# Shaping a minibinder against a Fur family regulator

The surface this binder covers runs from a helical face, where hydrophobic side chains lie beside acidic ones, onto neighboring strands and loops. It belongs to a Fur family transcriptional regulator from an unclassified Spiroplasma.

Target sequence: MNSTEMNDFYINRLKELKIKLTELRINIIKIISRTKHFTINELIDMLKQMDSKVNIMSVYNNIDLLLENHLLYANTFNGKYIIYEAIKPHLIHIKCDECSKIIDVDDKKENTQFMNSFISLGKKFNVEVNHYKIELHGICNECK

Starting binder, with 64 residues and two helices: NWRRRFELYRALLRLFRRLFRRARREEDDDDDRDRDRRERDRDRFNRQFEDFAEFLERLFVALQ

Computed backbone of the complex, before any changes:
Amino acid sequence: MNSTEMNDFYINRLKELKIKLTELRINIIKIISRTKHFTINELIDMLKQMDSKVNIMSVYNNIDLLLENHLLYANTFNGKYIIYEAIKPHLIHIKCDECSKIIDVDDKKENTQFMNSFISLGKKFNVEVNHYKIELHGICNECK
Amino acid sequence: NWRRRFELYRALLRLFRRLFRRARREEDDDDDRDRDRRERDRDRFNRQFEDFAEFLERLFVALQ
């Protein structure tokens, strides 16, 4: 998925959630769509390049909003600072629990099939499914 | 556990931002002629928040 497709995904998700598209929020989405992982300081630095008077507290409010709506993931794998990761639509991560290697399943055909199954499952419970995130855990052949 | 600590980290940052918003509402009852003071106070709060956020992040990461 390219950065334009990711940007459209986030914009459409915010519209579905009836969340207002402020200028700051639009700029955050542009950055998230092209950067994949970032620290809060990296995000702020990139936002300051677009508008030197960025409101830092509003940036944190927007990060909270995206986390609450499952559009960002956070981790501390580096042991030094929080890393935020943009959630790709219809993405499956396969993780080795021994070496922490992560494999992204990015095949559009497989992702479409999975999404169709999840839409059908959602209908059984009166939920309109619009995205999923899946993390599979195992042990890779190199760690066996 | 990590998730509970992360939620606490976020909650403390939200609390700081909420307190700033309450203080600003009290200043908004003031005359608009003091706009330069309000701008200086806003910049000071942003710097104070930035310092607090950096401290909390270091603390949160160190506790895992």

Every structure here is a computed model, and every outcome is a prediction rather than a measurement. Each candidate changes the parent, the best design so far, and is compared with it. All changes are in the binder.

## Candidate 1

What happens when the second helix takes asparagine 46 to aspartate and glutamate 54 to leucine?

Result: Predicted affinity rises, and this candidate becomes the parent. Asn46 only grazes the target, whereas Asp46 rests against target Asn55 and Ile56 and hydrogen-bonds to the Ile56 backbone. A carboxylate plausibly suits this spot, the start of a target helix, where backbone NH groups are exposed. Leu54 adds faint contact with target Ile40, Asn41 and Tyr60, so either change may contribute.

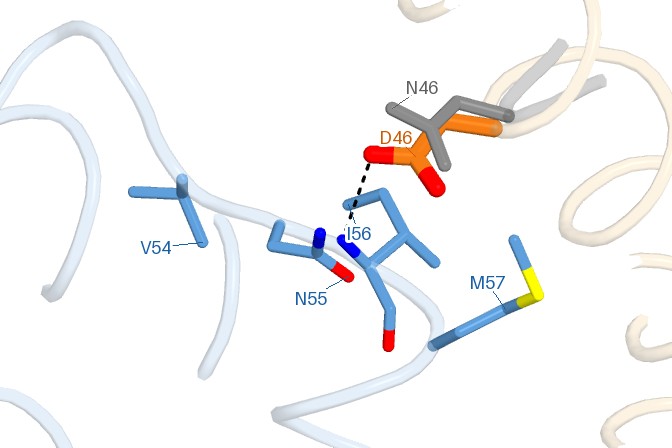
Asparagine 46 to aspartate near target Asn55, Ile56 and Met57, with the old side chain gray, the new one orange and target residues blue. The close-ups each come from a single predicted structure, whose polar contacts are dashed; some don't hold up in repeat predictions, and the text doesn't count them.

## Candidate 2

How does the parent respond to leucine 13 to asparagine and phenylalanine 49 to glycine?

Result: Computed binding goes down. From opposite helices, Leu13 and Phe49 both press on target Tyr60, and Phe49 also covers target Ile56 and Met57. Their replacements hardly reach this patch, probably leaving its hydrophobic surface poorly buried.

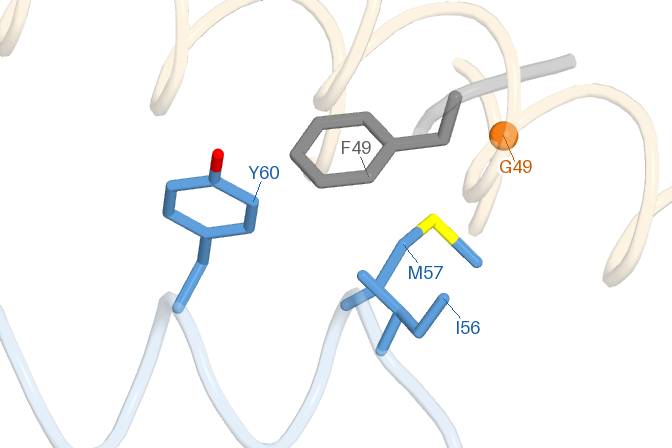
Phenylalanine 49 to glycine, with target Ile56, Met57 and Tyr60.

## Candidate 3

What follows from glutamate 39 to tryptophan and alanine 53 to isoleucine, both in the second helix?

Result: Predicted affinity falls sharply. Trp39 gives up a salt bridge to target Lys53 and finds no lasting partner. Ile53 meets target Tyr60 as alanine does, but its branched bulk may push the helix away, which would fit Asp46 losing its backbone hydrogen bond.

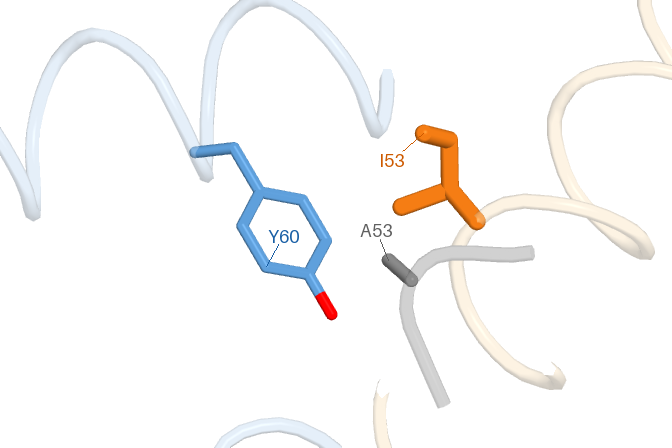
Alanine 53 to isoleucine beside target Tyr60.

## Candidate 4

What about arginine 21 to threonine with phenylalanine 49 to tyrosine?

Result: Computed binding stays about level, and the parent is kept. Thr21 loses most of the arginine's contact with target Met57. Tyr49 no longer reaches target Ile56 but still lies against Met57 and Tyr60, suggesting that a similar ring can do the same job.

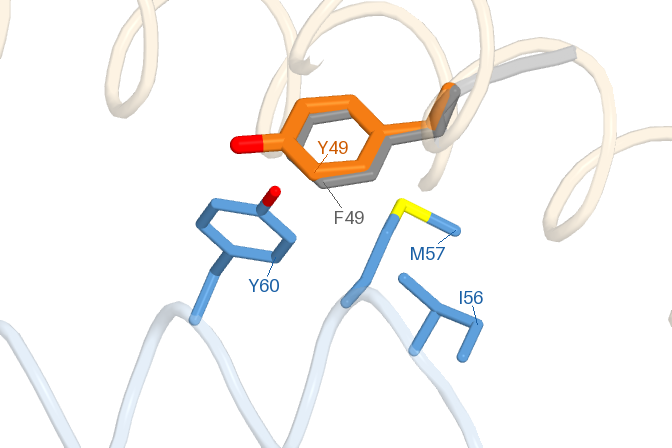
Phenylalanine 49 to tyrosine, with target Ile56, Met57 and Tyr60.

## Candidate 5

Near the binder's C-terminus, what comes of phenylalanine 60 to leucine and valine 61 to isoleucine?

Result: The pair is predicted to weaken binding. Phe60 spans target Thr76 and Ile82, while Leu60 reaches only Ile82. Ile61 keeps the valine's contacts with target Gly79, Lys80 and Tyr81 and picks up Thr76. Binder Trp2 and Asp46 lose hydrogen bonds, hinting at a wider shift in fit.

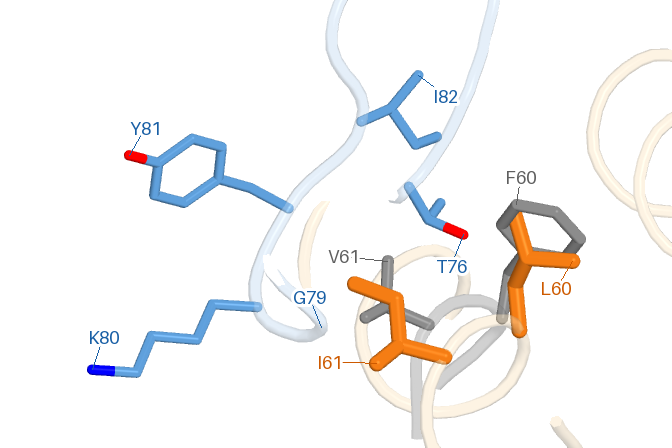
Valine 61 to isoleucine and phenylalanine 60 to leucine, with target Thr76 and Gly79 through Ile82.

## Candidate 6

How do arginine 10 to aspartate and leucine 54 to asparagine affect the design?

Result: Computed binding goes down steeply. Arg10, in the first helix, forms salt bridges with target Asp64 and Glu68, hydrogen-bonds to the Asp64 backbone and leans on Leu67. Asp10 instead puts negative charge beside Asp64, likely turning attraction into repulsion. Asn54 also sheds the leucine's light contacts with target Ile40 and Tyr60.

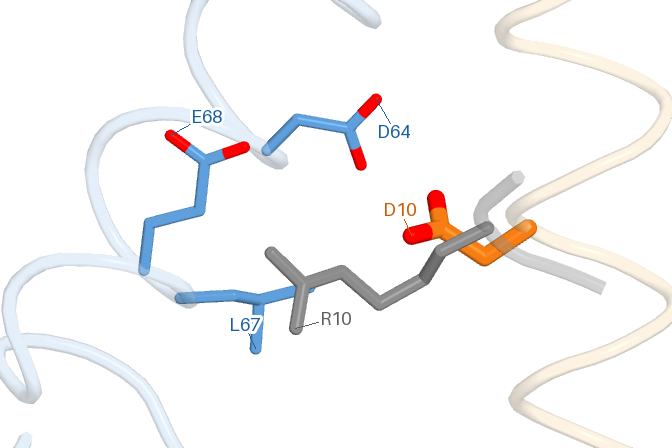
Arginine 10 to aspartate, with target Asp64, Leu67 and Glu68.

## Candidate 7

What is the effect of leucine 13 to methionine and phenylalanine 49 to isoleucine?

Result: These changes are expected to reduce affinity greatly. Met13 still meets target Tyr60, and Ile49 keeps target Met57 and Tyr60 while losing Ile56. Binder Trp2, Asp46 and Phe60 also lose contacts. The modest local differences do not explain so large a drop, though side-chain shape may matter.

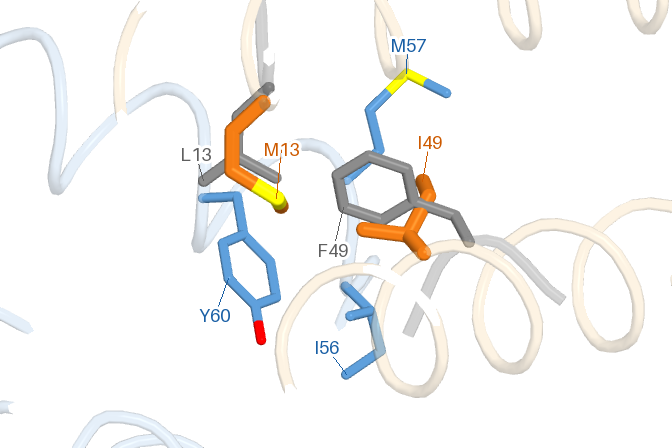
Phenylalanine 49 to isoleucine and leucine 13 to methionine, with target Ile56, Met57 and Tyr60.

## Candidate 8

What if the first helix takes arginine 10 to histidine and arginine 14 to glycine?

Result: Predicted affinity falls a long way. Both arginines pair with target Asp64 in the parent, and neither replacement offers their reach or dependable positive charge. The candidate cannot be placed reliably on the target, so its contacts are unknown.

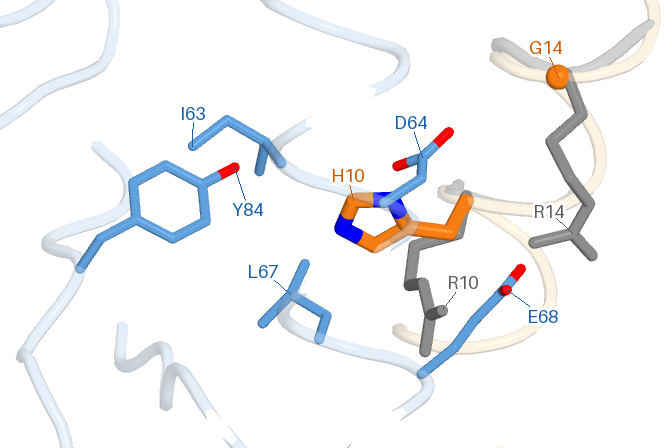
Arginine 10 to histidine and arginine 14 to glycine, with target Asp64, Leu67, Glu68 and nearby residues.

## Candidate 9

Where do arginine 10 to asparagine and arginine 17 to valine lead?

Result: They are predicted to weaken binding severely. Arg17 stretches across target Met57, Tyr60 and Asn61 and forms a salt bridge with Asp64. Val17 and Asn10 merely brush the surface, so the loss probably reflects both missing charge and missing length.

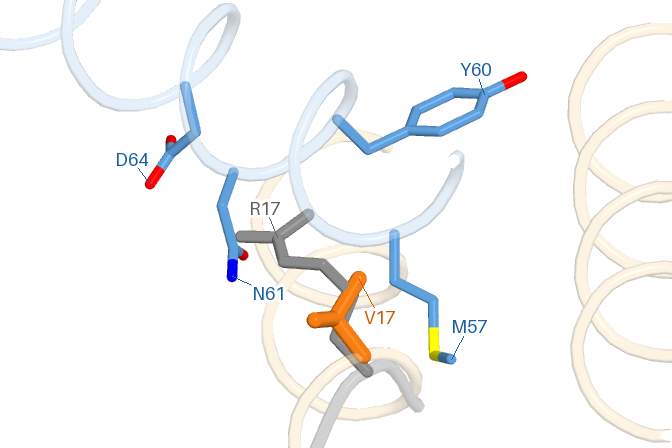
Arginine 17 to valine, with target Met57, Tyr60, Asn61 and Asp64.

## Candidate 10

How does the second helix fare with glutamate 50 to histidine and glutamate 57 to valine?

Result: Computed binding goes down. His50 keeps contact with target Ile56 and adds hydrogen bonds to target Asn41 and Tyr60. Val57 still touches target Ile82, but its hydrocarbon side chain cannot hydrogen-bond to that residue's backbone as glutamate does. This loss, with others at binder Trp2, Arg17 and Phe60, may outweigh the new bonds.

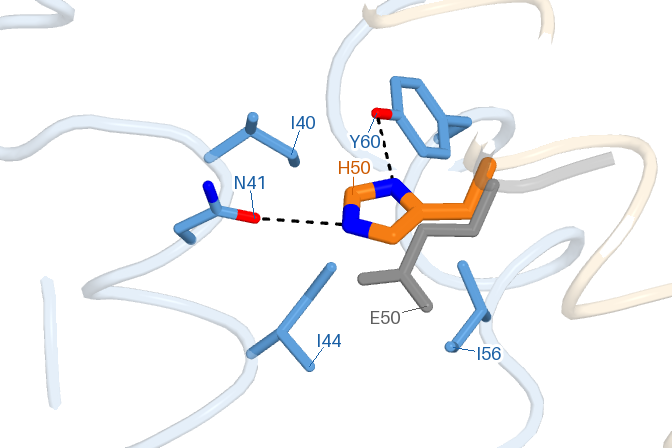
Glutamate 50 to histidine, with target Asn41, Ile56, Tyr60 and nearby residues.

## Candidate 11

What do arginine 10 to methionine and aspartate 46 to glutamate bring?

Result: Predicted affinity falls. Met10 lies against target Asp64 but cannot form salt bridges. Glu46 keeps the negative charge yet loses the hydrogen bond to the target's Ile56 backbone, suggesting that its extra carbon misplaces the carboxylate.

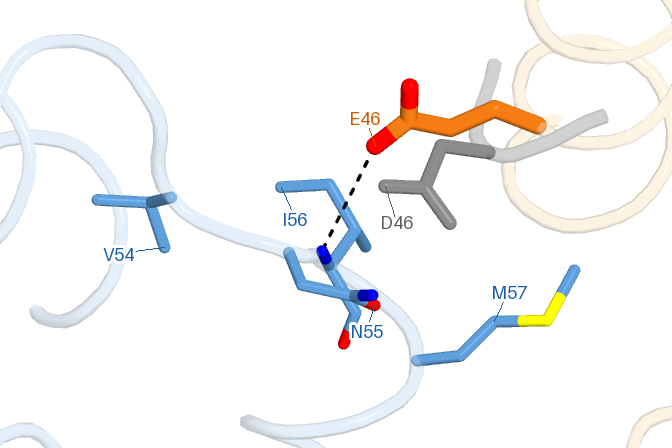
Aspartate 46 to glutamate, with target Asn55, Ile56 and Met57.

## Candidate 12

What happens with phenylalanine 6 to tryptophan and phenylalanine 49 to leucine?

Result: The combination is expected to reduce affinity. Trp6 extends the phenylalanine's coverage of target Leu67 and Ala74 to Ile82 and Tyr84. However, nearby binder Trp2 stops resting on target Ala74, Asn75 and Thr76, perhaps crowded by the larger ring. Leu49 keeps the same partners as Phe49, although it lacks a flat aromatic face.

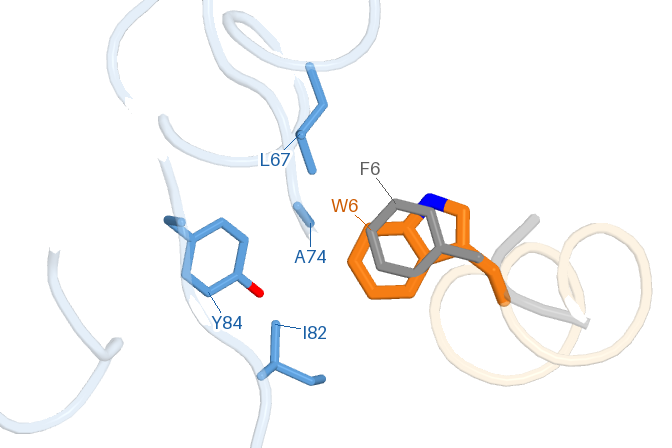
Phenylalanine 6 to tryptophan, with target Leu67, Ala74, Ile82 and Tyr84.

## Candidate 13

What results from aspartate 41 to alanine and glutamate 50 to glycine, both in the second helix?

Result: Computed binding goes up, making this candidate the parent. Position 41 has no stable target contact either way, and Gly50 gives up most of the contact with target Ile56. Binder Asp46 gains a hydrogen bond to target Asn55, while binder Arg17 trades its salt bridge to Asp64 for a hydrogen bond to Asn61. The contacts offer no clear explanation, though a smaller residue at 50 may let the helix settle more closely.

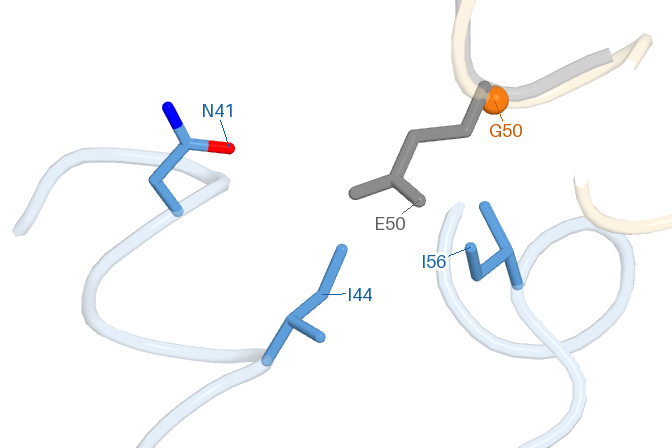
Glutamate 50 to glycine, with target Asn41, Ile44 and Ile56.

## Candidate 14

How does this parent take phenylalanine 20 to aspartate and phenylalanine 49 to histidine?

Result: Predicted affinity falls dramatically. In the parent both rings cover target Met57, and Phe49 also meets Tyr60. A charged group and a smaller, polar ring probably suit this greasy patch badly, but the modeled placement is too uncertain to show new contacts.

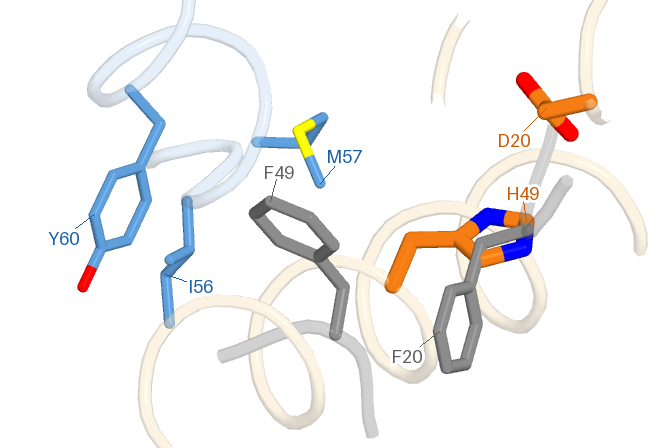
Phenylalanine 49 to histidine and phenylalanine 20 to aspartate, with target Ile56, Met57 and Tyr60.

## Candidate 15

What about arginine 14 to tyrosine together with phenylalanine 60 to tryptophan?

Result: Predicted affinity is essentially unchanged, so the parent stays. Tyr14 gives up the salt bridge to target Asp64, but binder Arg17 regains its own, possibly compensating. Trp60 keeps target Ile82 and loses Thr76.

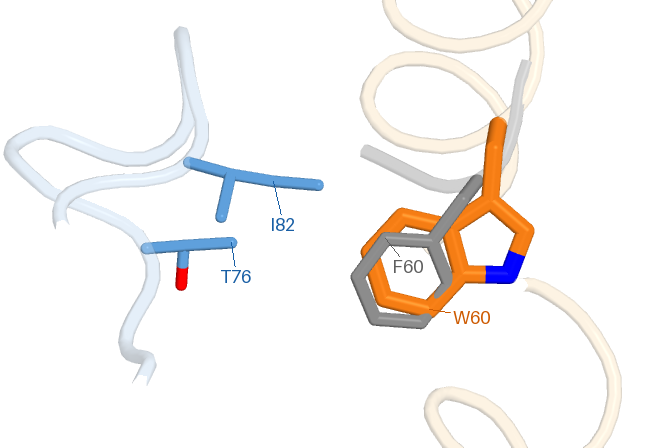
Phenylalanine 60 to tryptophan, with target Thr76 and Ile82.

## Candidate 16

What follows from phenylalanine 20 to methionine and valine 61 to tryptophan?

Result: The changes are predicted to weaken binding. Met20 preserves contact with target Met57. Trp61 keeps target Gly79 and Lys80 and swaps Tyr81 for Ile82, while binder Phe60 loses both Thr76 and Ile82. The bulky indole may be displacing its neighbor.

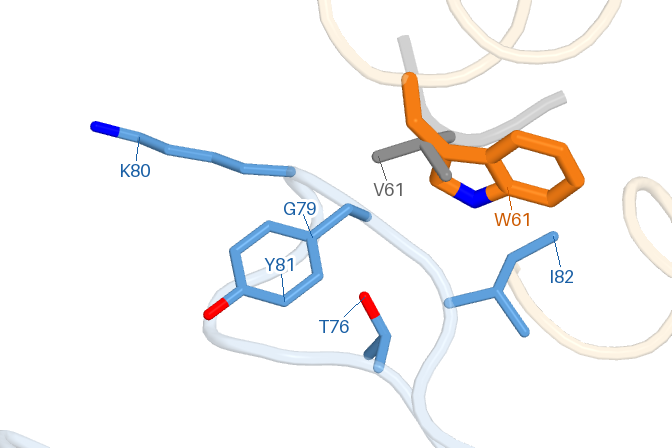
Valine 61 to tryptophan, with target Thr76 and Gly79 through Ile82.

## What the predictions favor

Candidate 13 is the best design overall, with a confidently modeled interface and predicted affinity far above the start. It carries Ala41, Asp46, Gly50 and Leu54.

Final sequence: NWRRRFELYRALLRLFRRLFRRARREEDDDDDRDRDRRERARDRFDRQFGDFALFLERLFVALQ

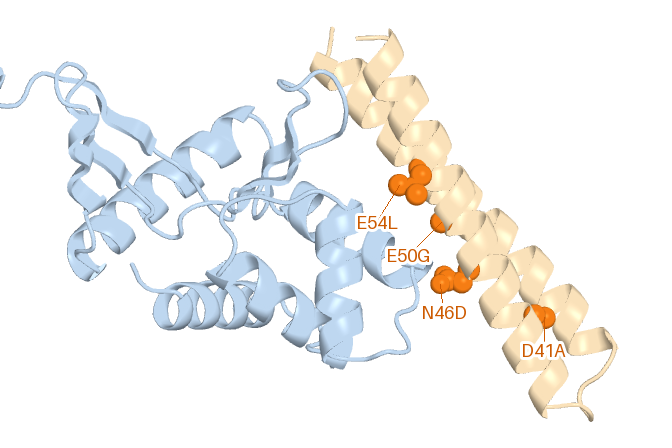
The final complex, with the target pale blue, the binder pale orange and side chains that differ from the start as orange spheres.

Because the changes come in pairs, lessons about single positions are inferences. Opposite the target's acidic Asp64 and Glu68, the predictions favor long, positive side chains. Every candidate replacing binder Arg10 loses computed affinity. Arg17 also appears useful, while Arg14 looks more replaceable.

Over target Met57 and Tyr60, they favor hydrophobic cover from binder Leu13, Phe20 and a phenylalanine or tyrosine at 49, with small residues at 50 and 53. Beside this patch, the short carboxylate of binder Asp46 suits the backbone of target Ile56 and Met57.

Along the target's strands and loops, they favor keeping binder Trp2 and Phe6 against Ala74, Glu57 bonded to the Ile82 backbone, an aromatic ring at 60 and a compact valine at 61.

The models argue against negative charge facing target Asp64, against small or strongly polar replacements in the hydrophobic cover, and against added bulk at binder positions 6, 53 and 61, where it may disturb neighboring contacts.